# Side-chain substitutions in a minibinder against a Spodoptera MD-2-related protein

The target was an MD-2-related lipid-recognition domain-containing protein from Spodoptera: MVKYSTSVIFISIALLVTTSEVEYGEFDLRVVSYEVCKAPKKINCCDVTAYTYDNIWIKYDVTTKENMTAIKALFVGSLNNKELIRFRVNDMCTHIFFKPLVLAAFNLTDSCGVFKGHHAFRIDVRATTRNLYGGKFMYGNWSYRVSFFNDKCNLHCGIMKLAVTPKKKIEALF

The starting binder was a helical protein of 78 residues: SPYLEKEEETAEKLKVIDPKNVERYSEQILVEAFIYFLKAKIEKIEASGDKSLDAELEAAKERLKEAKEQLKGVIARN

Folding the sequences together gives this model.
């Protein structure tokens, strides 16, 4: 009786230690929250609503008041409250990470831009993240702040919080 | 796998950046890692001989060309 209880405790501890030692790898991802933030310009050229659901999706409804050109971004990424990533984008339509996002979000094939009108789309954050890094990523609590704007006005500012955890493995349990 | 080693290297480079230099170098590190990933993906598709992946292969080659051009711009700004 006591031996079985002791063995279960050690097995449980070993499993926890094994999963906690790996900082990178195959992952599960949950969108914890999505919040609107203050973008840097005084006026908005777009009305944007956005929310997360099912811990995977962010749904966007964008109403663009006038065509926006030369859209810039400030991208800031933090892991466990430590800023690891910060860069400025001068034109989303020429940036290797942001151009595909714009084309997909606005269903564009020829011209890249944010055009006047109403646009509704959603992003699968888990799949998008997996496709960028070959299916492996740093584990932890990520916070991404991204603001989009041009010289005149804002498109949007969002803060996306993610929980990235090791993908559970069934090792030799056949 | 070469993907695991490169991603681990990228994470270590990001983690050790002096906070004052994050904006200077973090994009470069991410773009360099992406180029490596694209090269490995292209090599794997070509070695497979799988013609059903021809569209994916051509897309990856175009992305690699774009990523290399962006890297030149990032380095020039640093």
């Amino acid at each position: 009786m006591v031996k079985y209880s002791t063995s279960v405790i050690f097995i449980s501890i070993a499993l926890l230690v094994t999963t906690s030692e790996v900082e990178y790898g195959e992952f599960d991802l949950r969108v914890v929250s999505y919040e609107v933030c203050k973008a840097p310009k005084k006026i908005n050229c777009c009305d944007v609503t956005a929310y997360t659901y099912d811990n995977i999706w962010i749904k966007y409804d964008v109403t663009t008041k006038e065509n926006m050109t030369a859209i810039k971004a400030l991208f800031v990424g933090s892991l466990n409250n430590k800023e690891l990533i910060r860069f400025r984008v001068n034109d989303m339509c020429t940036h290797i990470f942001f151009k595909p996002l714009v084309l997909a979000a606005f269903n564009l094939t020829d011209s890249c831009g944010v055009f006047k009108g109403h646009h509704a789309f959603r992003i699968d954050v888990r799949a998008t993240t997996r496709n960028l890094y070959g299916g492996k990523f740093m584990y932890g609590n990520w916070s991404y702040r991204v603001s989009f704007f041009n010289d005149k006005c804002n498109l949007h500012c969002g803060i996306m919080k993610l929980a990235v955890t090791p993908k559970k493995k069934i090792e030799a349990l056949f | 796998s070469p993907y695991l080693e490169k991603e681990e290297e990228t994470a270590e480079k990001l983690k050790v950046i002096d906070p004052k230099n994050v904006e200077r170098y973090s994009e470069q590190i991410l773009v360099e890692a992406f180029i490596y990933f694209l090269k490995a993906k292209i090599e794997k598709i070509e070695a497979s001989g799988d013609k059903s992946l021809d569209a994916e292969l051509e897309a990856a080659k175009e992305r690699l060309k774009e990523a290399k051009e962006q890297l030149k711009g990032v380095i020039a700004r640093n």

The site on the target comprised a strand running from Leu84 to Arg88, a loop bearing His95, Ile96 and Phe97, and a stretch from Tyr133 to Met138. The binder's second helix lay across the strand and loop, flanked by its first and third helices.

All structures and changes in binding were computed, and none was checked by experiment. Every substitution was made in the binder, and each design was built from and compared with the best so far, called the current lead.

## Design 1: aspartate in place of Glu7, alanine in place of Val22, aspartate in place of Glu23

In the starting binder, Glu7 rested against target Lys136 and Val22 against target Leu84, Ile85 and Arg86. Binder Glu23 lay along target Arg86 and formed a salt bridge with Arg88.

Predicted target engagement was greatly reduced, and no reliable pose emerged. Each substitution shortened a contacting side chain, which may have left it out of reach, but their effects could not be separated.

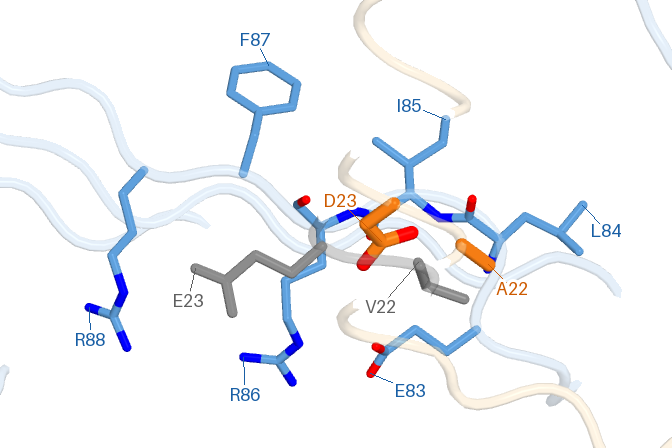
Alanine in place of Val22 and aspartate in place of Glu23, overlaid on the lead's pose by target Glu83 to Arg88, with old side chains gray, new ones orange and target residues blue. Throughout, dashed lines are the polar contacts of just the one model drawn; the description keeps to bonds found in a majority of the models.

## Design 2: glutamine in place of Glu23

Binder Glu23 set its negative charge beside target Arg86 and Arg88.

Against the current lead, glutamine was predicted to make a far poorer binder, with no dependable placement on the target. Glutamine has nearly the shape of glutamate but is neutral, so the charge probably mattered.

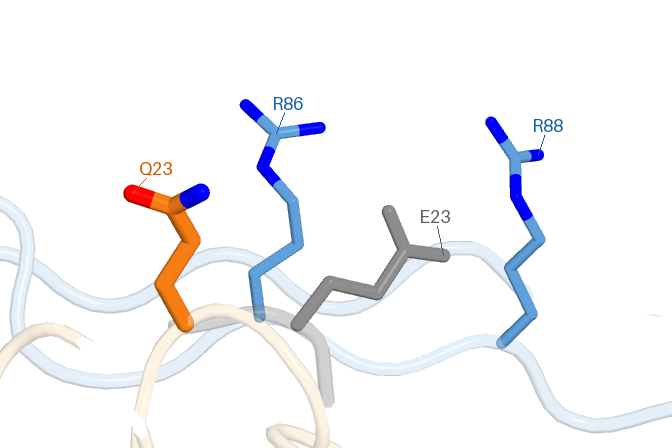
Glutamine in place of Glu23, overlaid on the lead's pose by target Arg86 and Arg88.

## Design 3: arginine in place of Glu12, leucine in place of Phe34, leucine in place of Ala67

Binder Glu12 sat near the like charge of the target's own Glu23. Phe34 touched target Ile96 and Phe97, and Ala67 touched Ile96.

With these substitutions, binding was expected to decrease sharply, and the pose became uncertain. Any relief of repulsion at position 12 may have been outweighed by a poorer fit around target Ile96.

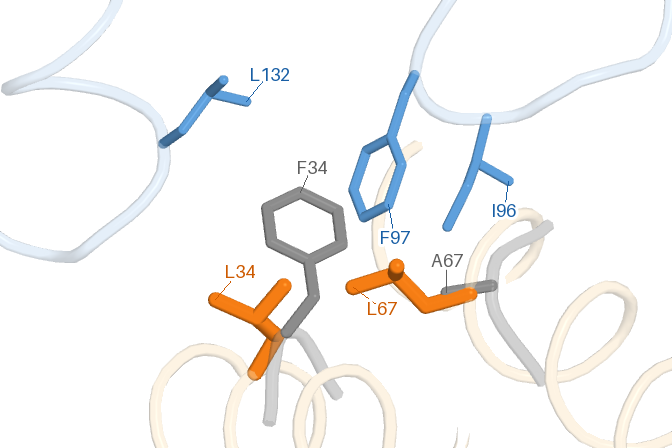
Leucines in place of Phe34 and Ala67, overlaid on the lead's pose by target Ile96, Phe97 and Leu132.

## Design 4: glutamine in place of Glu7

Glu7, on the binder's first helix, lay against target Lys136.

The prediction for glutamine was that binding went down. Gln7 still touched Lys136, but binder Leu4 lost that residue and Leu30 lost target Tyr133. The loosening elsewhere may have been responsible, though the contacts did not reveal its cause.

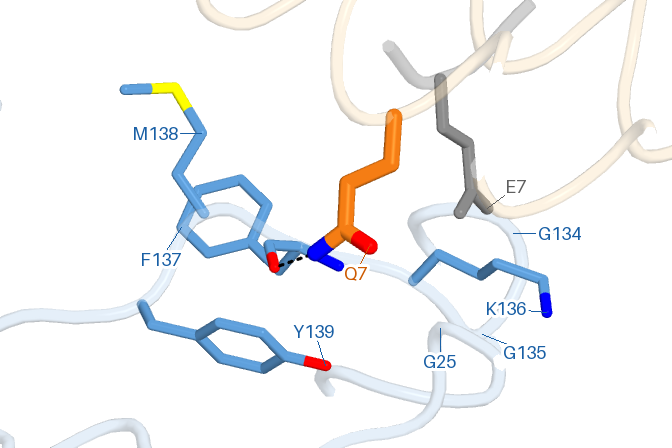
Glutamine in place of Glu7, with target Gly25 and Gly134 to Tyr139.

## Design 5: lysine in place of Ile17, aspartate in place of Glu23, isoleucine in place of Leu30

Ile17, in a binder loop, only grazed target Leu84. Binder Glu23 paired with target Arg88, and Leu30 nestled among target Ile85, Phe97 and Tyr133.

This variant was modelled as a much weaker binder than the current lead and had no convincing pose. Aspartate at position 23 recurred from design 1, hinting that reach mattered as well as charge, although it was never tested alone.

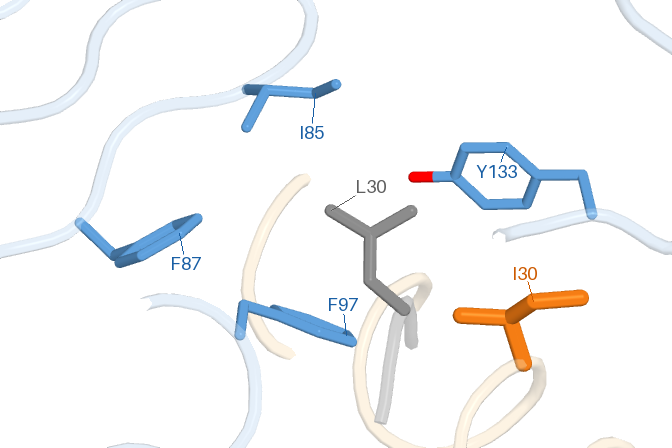
Isoleucine in place of Leu30, overlaid on the lead's pose by target Ile85, Phe87, Phe97 and Tyr133.

## Design 6: leucine in place of Ala11

Ala11, on the binder's first helix, offered only a methyl group to target Met138.

Computed target engagement improved, and this design became the current lead. Leu11 kept the Met138 contact as the pose shifted. Binder Lys15 gained target Leu84 but gave up its salt bridge to target Glu23, binder Glu12 moved clear of that same acid, and Leu4 left target Lys136. The larger nonpolar side chain probably covered this greasy patch more fully.

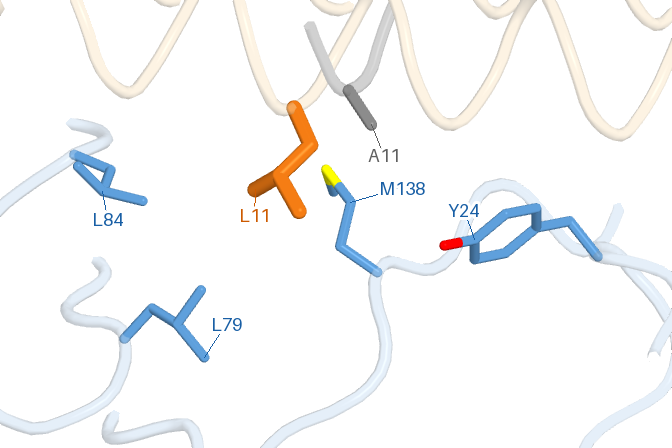
Leucine in place of Ala11, with target Tyr24, Leu79, Leu84 and Met138.

## Design 7: leucine in place of Phe34

In the new lead, binder Phe34 spanned target Ile96, Phe97 and Tyr133.

Leucine was predicted to leave a poorer binder. Leu34 retained Ile96 and Phe97 but not Tyr133, and binder Val31 lost Phe97. The broad ring apparently bridged a gap that leucine could not.

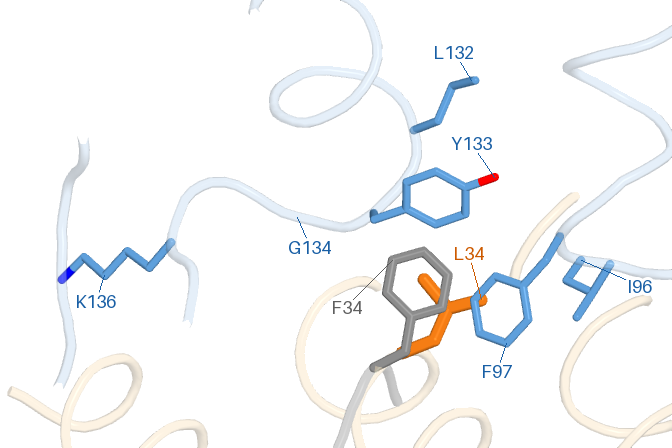
Leucine in place of Phe34, with target Ile96, Phe97, Leu132 and Tyr133.

## Design 8: isoleucine in place of Leu14, leucine in place of Ser26, phenylalanine in place of Val31

Binder Leu14 and Ser26 both touched target Ile85, and Ser26 also hydrogen-bonded to the backbone of Arg86. Val31 met target Phe97.

Binding was expected to fall far below that of the current lead, and no trustworthy complex was obtained. Leucine could not supply the serine's hydrogen bond, and added bulk may have crowded the interface, but no single cause was isolated.

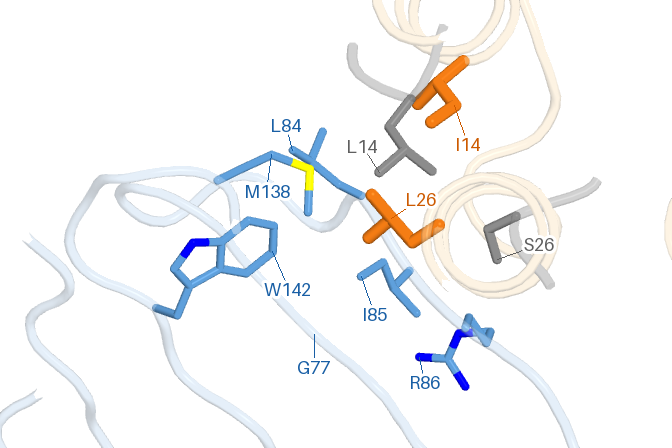
Leucine in place of Ser26 and isoleucine in place of Leu14, overlaid on the lead's pose by target Leu84, Ile85, Arg86 and Met138.

## Design 9: tyrosine in place of Val22

Binder Val22 sat against the target strand at Leu84, Ile85 and Arg86.

For tyrosine, predicted binding was sharply down, with no settled pose. The ring was probably too large for a position so close to the strand.

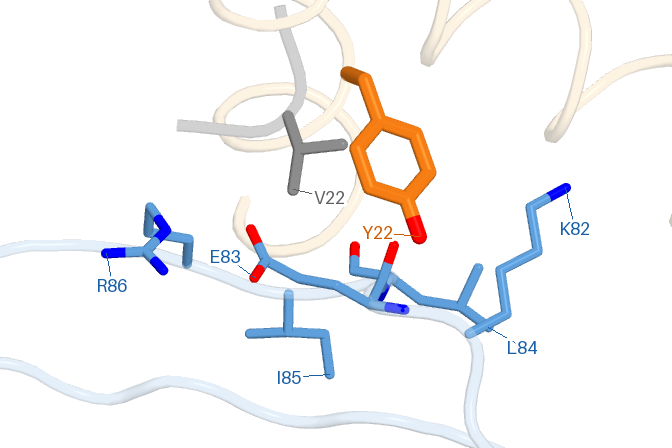
Tyrosine in place of Val22, overlaid on the lead's pose by target Lys82 to Arg86.

## Design 10: lysine in place of Phe34

Binder Phe34 occupied the largely nonpolar surface formed by target Ile96, Phe97 and Tyr133.

The lysine variant was computed to be a far weaker binder and could not be placed reliably. Like leucine, lysine lacked the ring, and the further cost of burying a charge could explain its larger penalty.

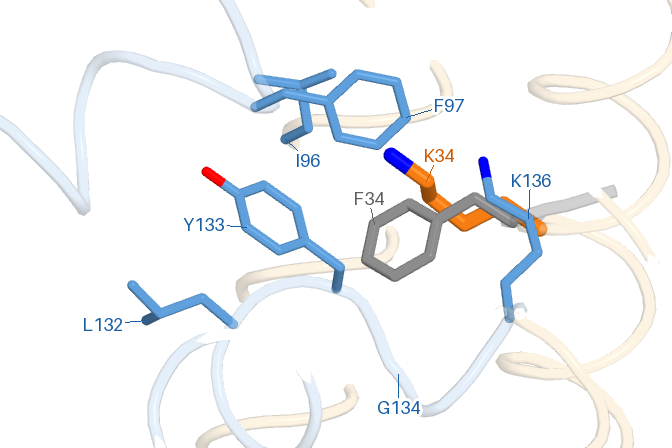
Lysine in place of Phe34, overlaid on the lead's pose by target Ile96, Phe97, Tyr133 and Lys136.

## Design 11: isoleucine in place of Gln70

Gln70, on the binder's third helix, lay against target His95 and Ile96, hydrogen-bonding to His95 and to the Ile96 backbone.

Modelled target engagement was greatly reduced. In a shifted pose, Ile70 touched only Ile96. Binder Arg63 lost its hydrogen bond to the Ile96 backbone, and Val31 lost target Phe97. The short, branched side chain seemed unable to reach His95 and keep this loop seated.

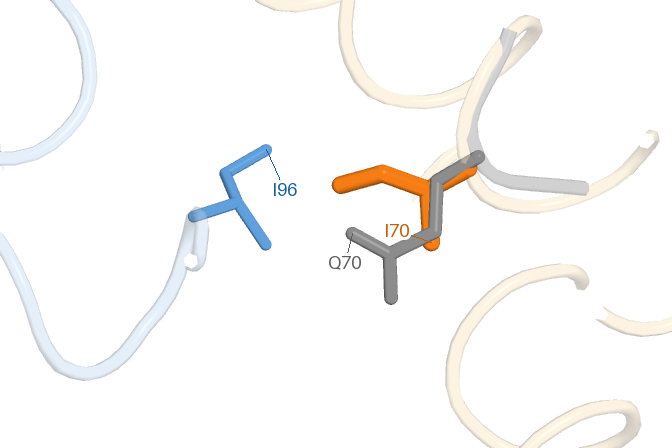
Isoleucine in place of Gln70, with target Ile96 and the old binder overlaid on the new pose.

## Design 12: glycine in place of Glu7, tyrosine in place of Arg63, histidine in place of Gln70

Binder Glu7 touched target Tyr24 and Lys136. Arg63 lay on target Ile96 and hydrogen-bonded to the backbones of Ile96 and Leu132, while Gln70 held His95 and Ile96.

Together these substitutions were predicted to make a better binder, and all were carried into the current lead. Gly7 made no lasting contact. Tyr63 kept the packing and hydrogen bond at Ile96, and His70 covered His95 and Ile96 without glutamine's hydrogen bonds.

The pose shifted, bringing binder Glu8 onto target Gly135, Leu11 onto Tyr133 and Leu14 onto Phe137, while Lys15 left Leu84 and Leu30 left Phe97. The first helix's new aromatic contacts may have supplied the gain, but no substitution could be credited alone. Despite design 4, an acid at position 7 was dispensable in this setting.

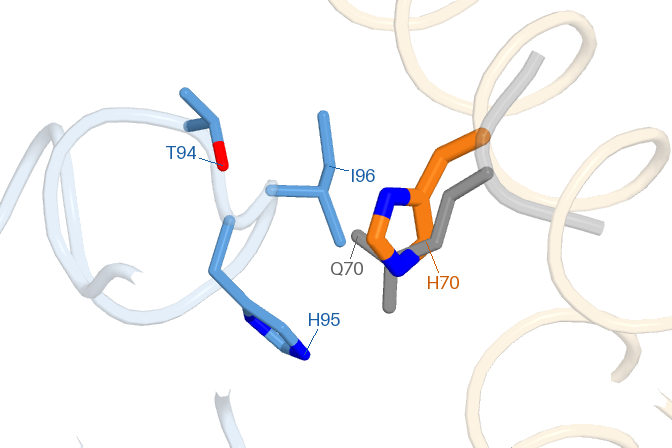
Histidine in place of Gln70, with target Thr94, His95 and Ile96.

## Design 13: methionine in place of Leu11, asparagine in place of Phe34, glutamine in place of Ala67

Binder Leu11 now touched target Tyr133 and Phe137. Phe34 met target Phe97, Leu132 and Tyr133, and Ala67 met Ile96.

Binding was expected to decrease steeply, and the model gave no credible pose. Loss of the Phe34 ring was a plausible contributor, given designs 7 and 10, though the other substitutions may have shared the cost.

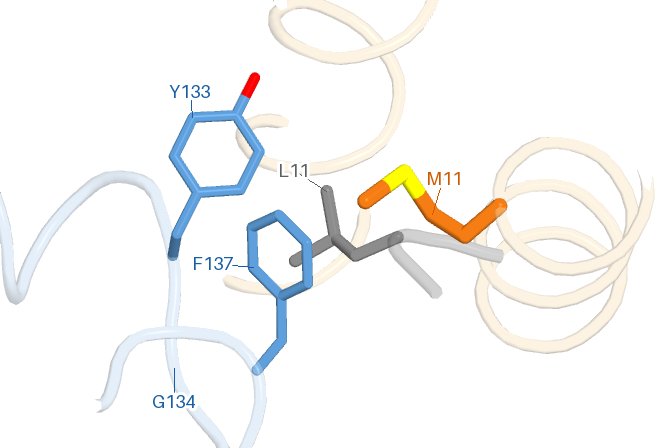
Methionine in place of Leu11, overlaid on the lead's pose by target Tyr133, Gly134 and Phe137.

## Design 14: arginine in place of Glu27

Binder Glu27 rested on target Phe87 and hydrogen-bonded to His95.

Here the computed direction of binding was down. Arg27 kept Phe87 but lost the hydrogen bond. Binder Leu14 and Lys15 left target Phe137, Lys15 gained Met138, and Leu30 left Tyr133. Arginine was probably a poor partner for His95, and its charge may have been unwelcome near target Arg88.

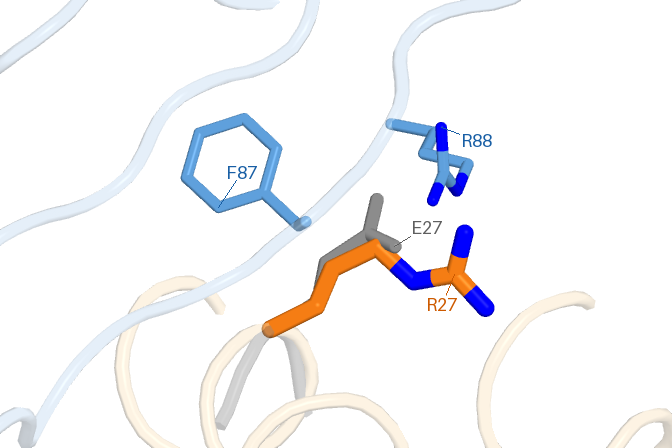
Arginine in place of Glu27, with target Phe87 and Arg88 and the old binder overlaid on the new pose.

## Design 15: valine in place of Leu11, proline in place of Glu23, aspartate in place of Leu30

Binder Leu11 lay on target Tyr133 and Phe137, and Glu23 paired with target Arg88. Leu30 touched target Ile85, Phe87 and Tyr133, with a backbone hydrogen bond to Tyr133.

The variant was predicted to be a much weaker binder, with no well-defined pose. It shrank a packing residue, traded a salt-bridging acid for a helix-disrupting proline and put a charge in a nonpolar patch, any of which might have been costly.

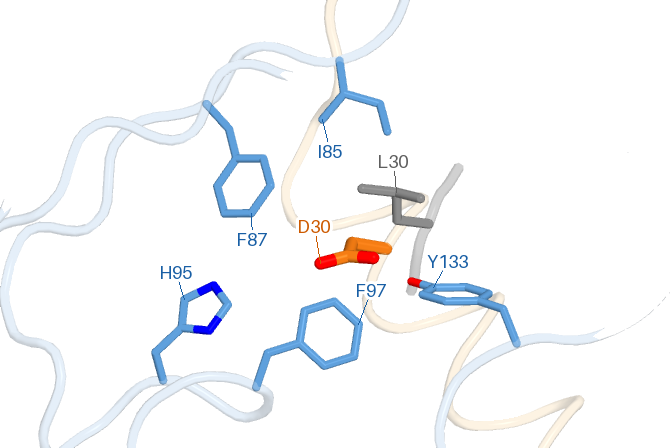
Aspartate in place of Leu30, overlaid on the lead's pose by target Ile85, Phe87, Phe97 and Tyr133.

## Design 16: isoleucine in place of Lys15

Binder Lys15 touched target Phe137, and its backbone hydrogen-bonded to target Lys82.

Predicted target engagement was comparable to that of the current lead, which was retained. Ile15 kept the backbone bond and touched the target's Val22 and Met138. Binder Glu8 moved from target Gly135 to Tyr24, Leu11 gained Met138 and Ile17 gained Leu84, while Leu14 lost Phe137 and Leu30 lost Phe87. Gains and losses apparently balanced.

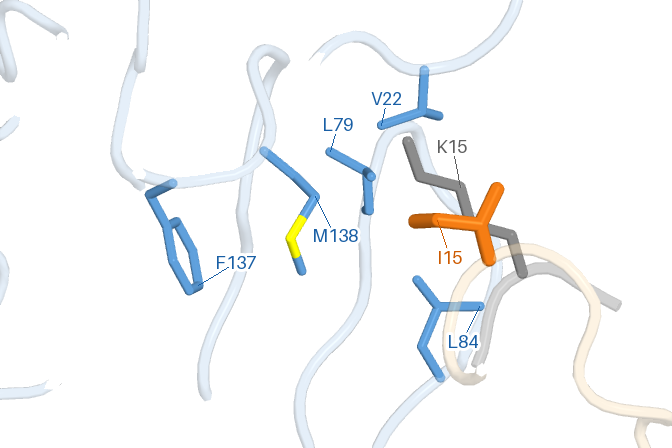
Isoleucine in place of Lys15, with target Val22, Leu79, Leu84, Phe137 and Met138.

## Design 17: phenylalanine in place of His70

Binder His70 lay against target His95 and Ile96.

Phenylalanine was predicted to leave binding essentially unchanged, and the lead stood. Phe70 made the same contacts, suggesting that covering both residues, which isoleucine had not done, mattered more than polarity.

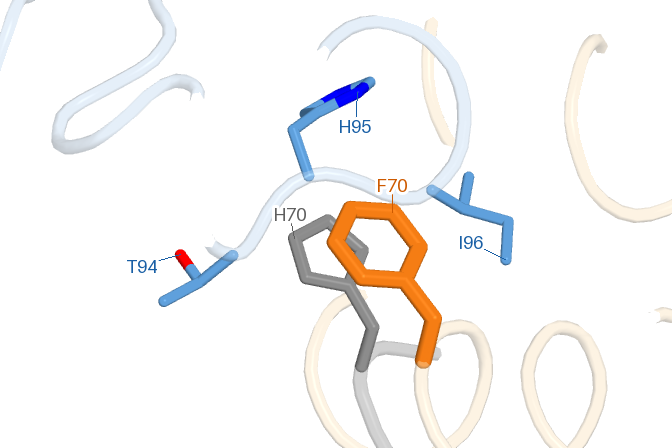
Phenylalanine in place of His70, with target Thr94, His95 and Ile96.

## Design 18: glutamine in place of Glu5

Glu5, on the binder's first helix, had no persistent contact with the target.

Binding was expected to stay level, and the substitution was not kept. Gln5 likewise stayed clear of the target, which probably explained the indifference.

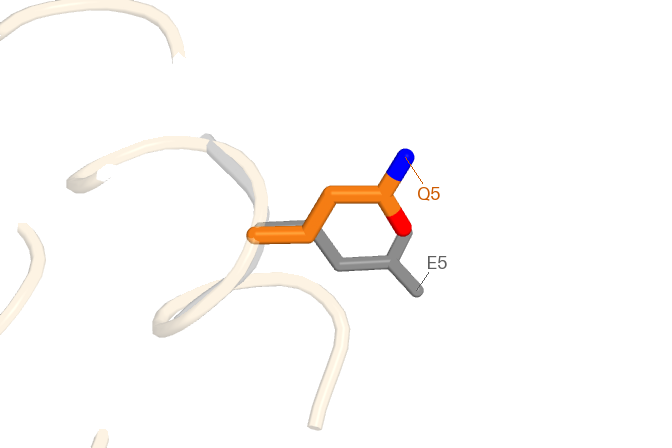
Glutamine in place of Glu5, with the old binder overlaid on the new pose and no target residue near enough to draw.

## The resulting binder

The best overall was design 12, which carried Gly7, Leu11, Tyr63 and His70. It had a confidently modelled interface and was predicted to bind far better than the starting design.

Its sequence was: SPYLEKGEETLEKLKVIDPKNVERYSEQILVEAFIYFLKAKIEKIEASGDKSLDAELEAAKEYLKEAKEHLKGVIARN

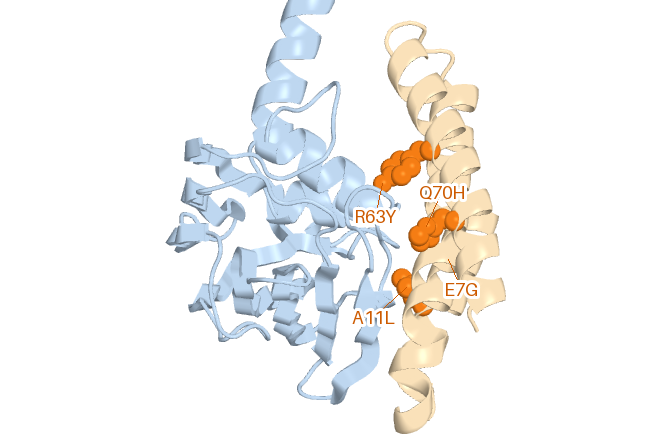
The whole final complex, with the target pale blue, the binder pale orange and side chains differing from the start as orange spheres.

## What the target favored

The predictions favored a second helix with a compact residue at position 22 against the target strand, glutamate at 23 for target Arg88, glutamate at 27 for His95, and phenylalanine at 34 across Phe97 and Tyr133. Binder Ser26, bonded to the target backbone, and Leu30, amid nonpolar residues, also sat centrally, but were changed only in combination.

On the flanks, the models preferred leucine to alanine at binder position 11, and a side chain at 70 that reached both target His95 and Ile96, as glutamine, histidine and phenylalanine did. Gly7 and Tyr63 were supported only as a set with His70. Positions 5 and 15 tolerated the substitutions tried.

The changes to avoid, by these predictions, were a bulky ring at 22, loss of charge at 23, charge reversal at 27, a smaller or charged residue at 34, and a short, branched side chain at 70.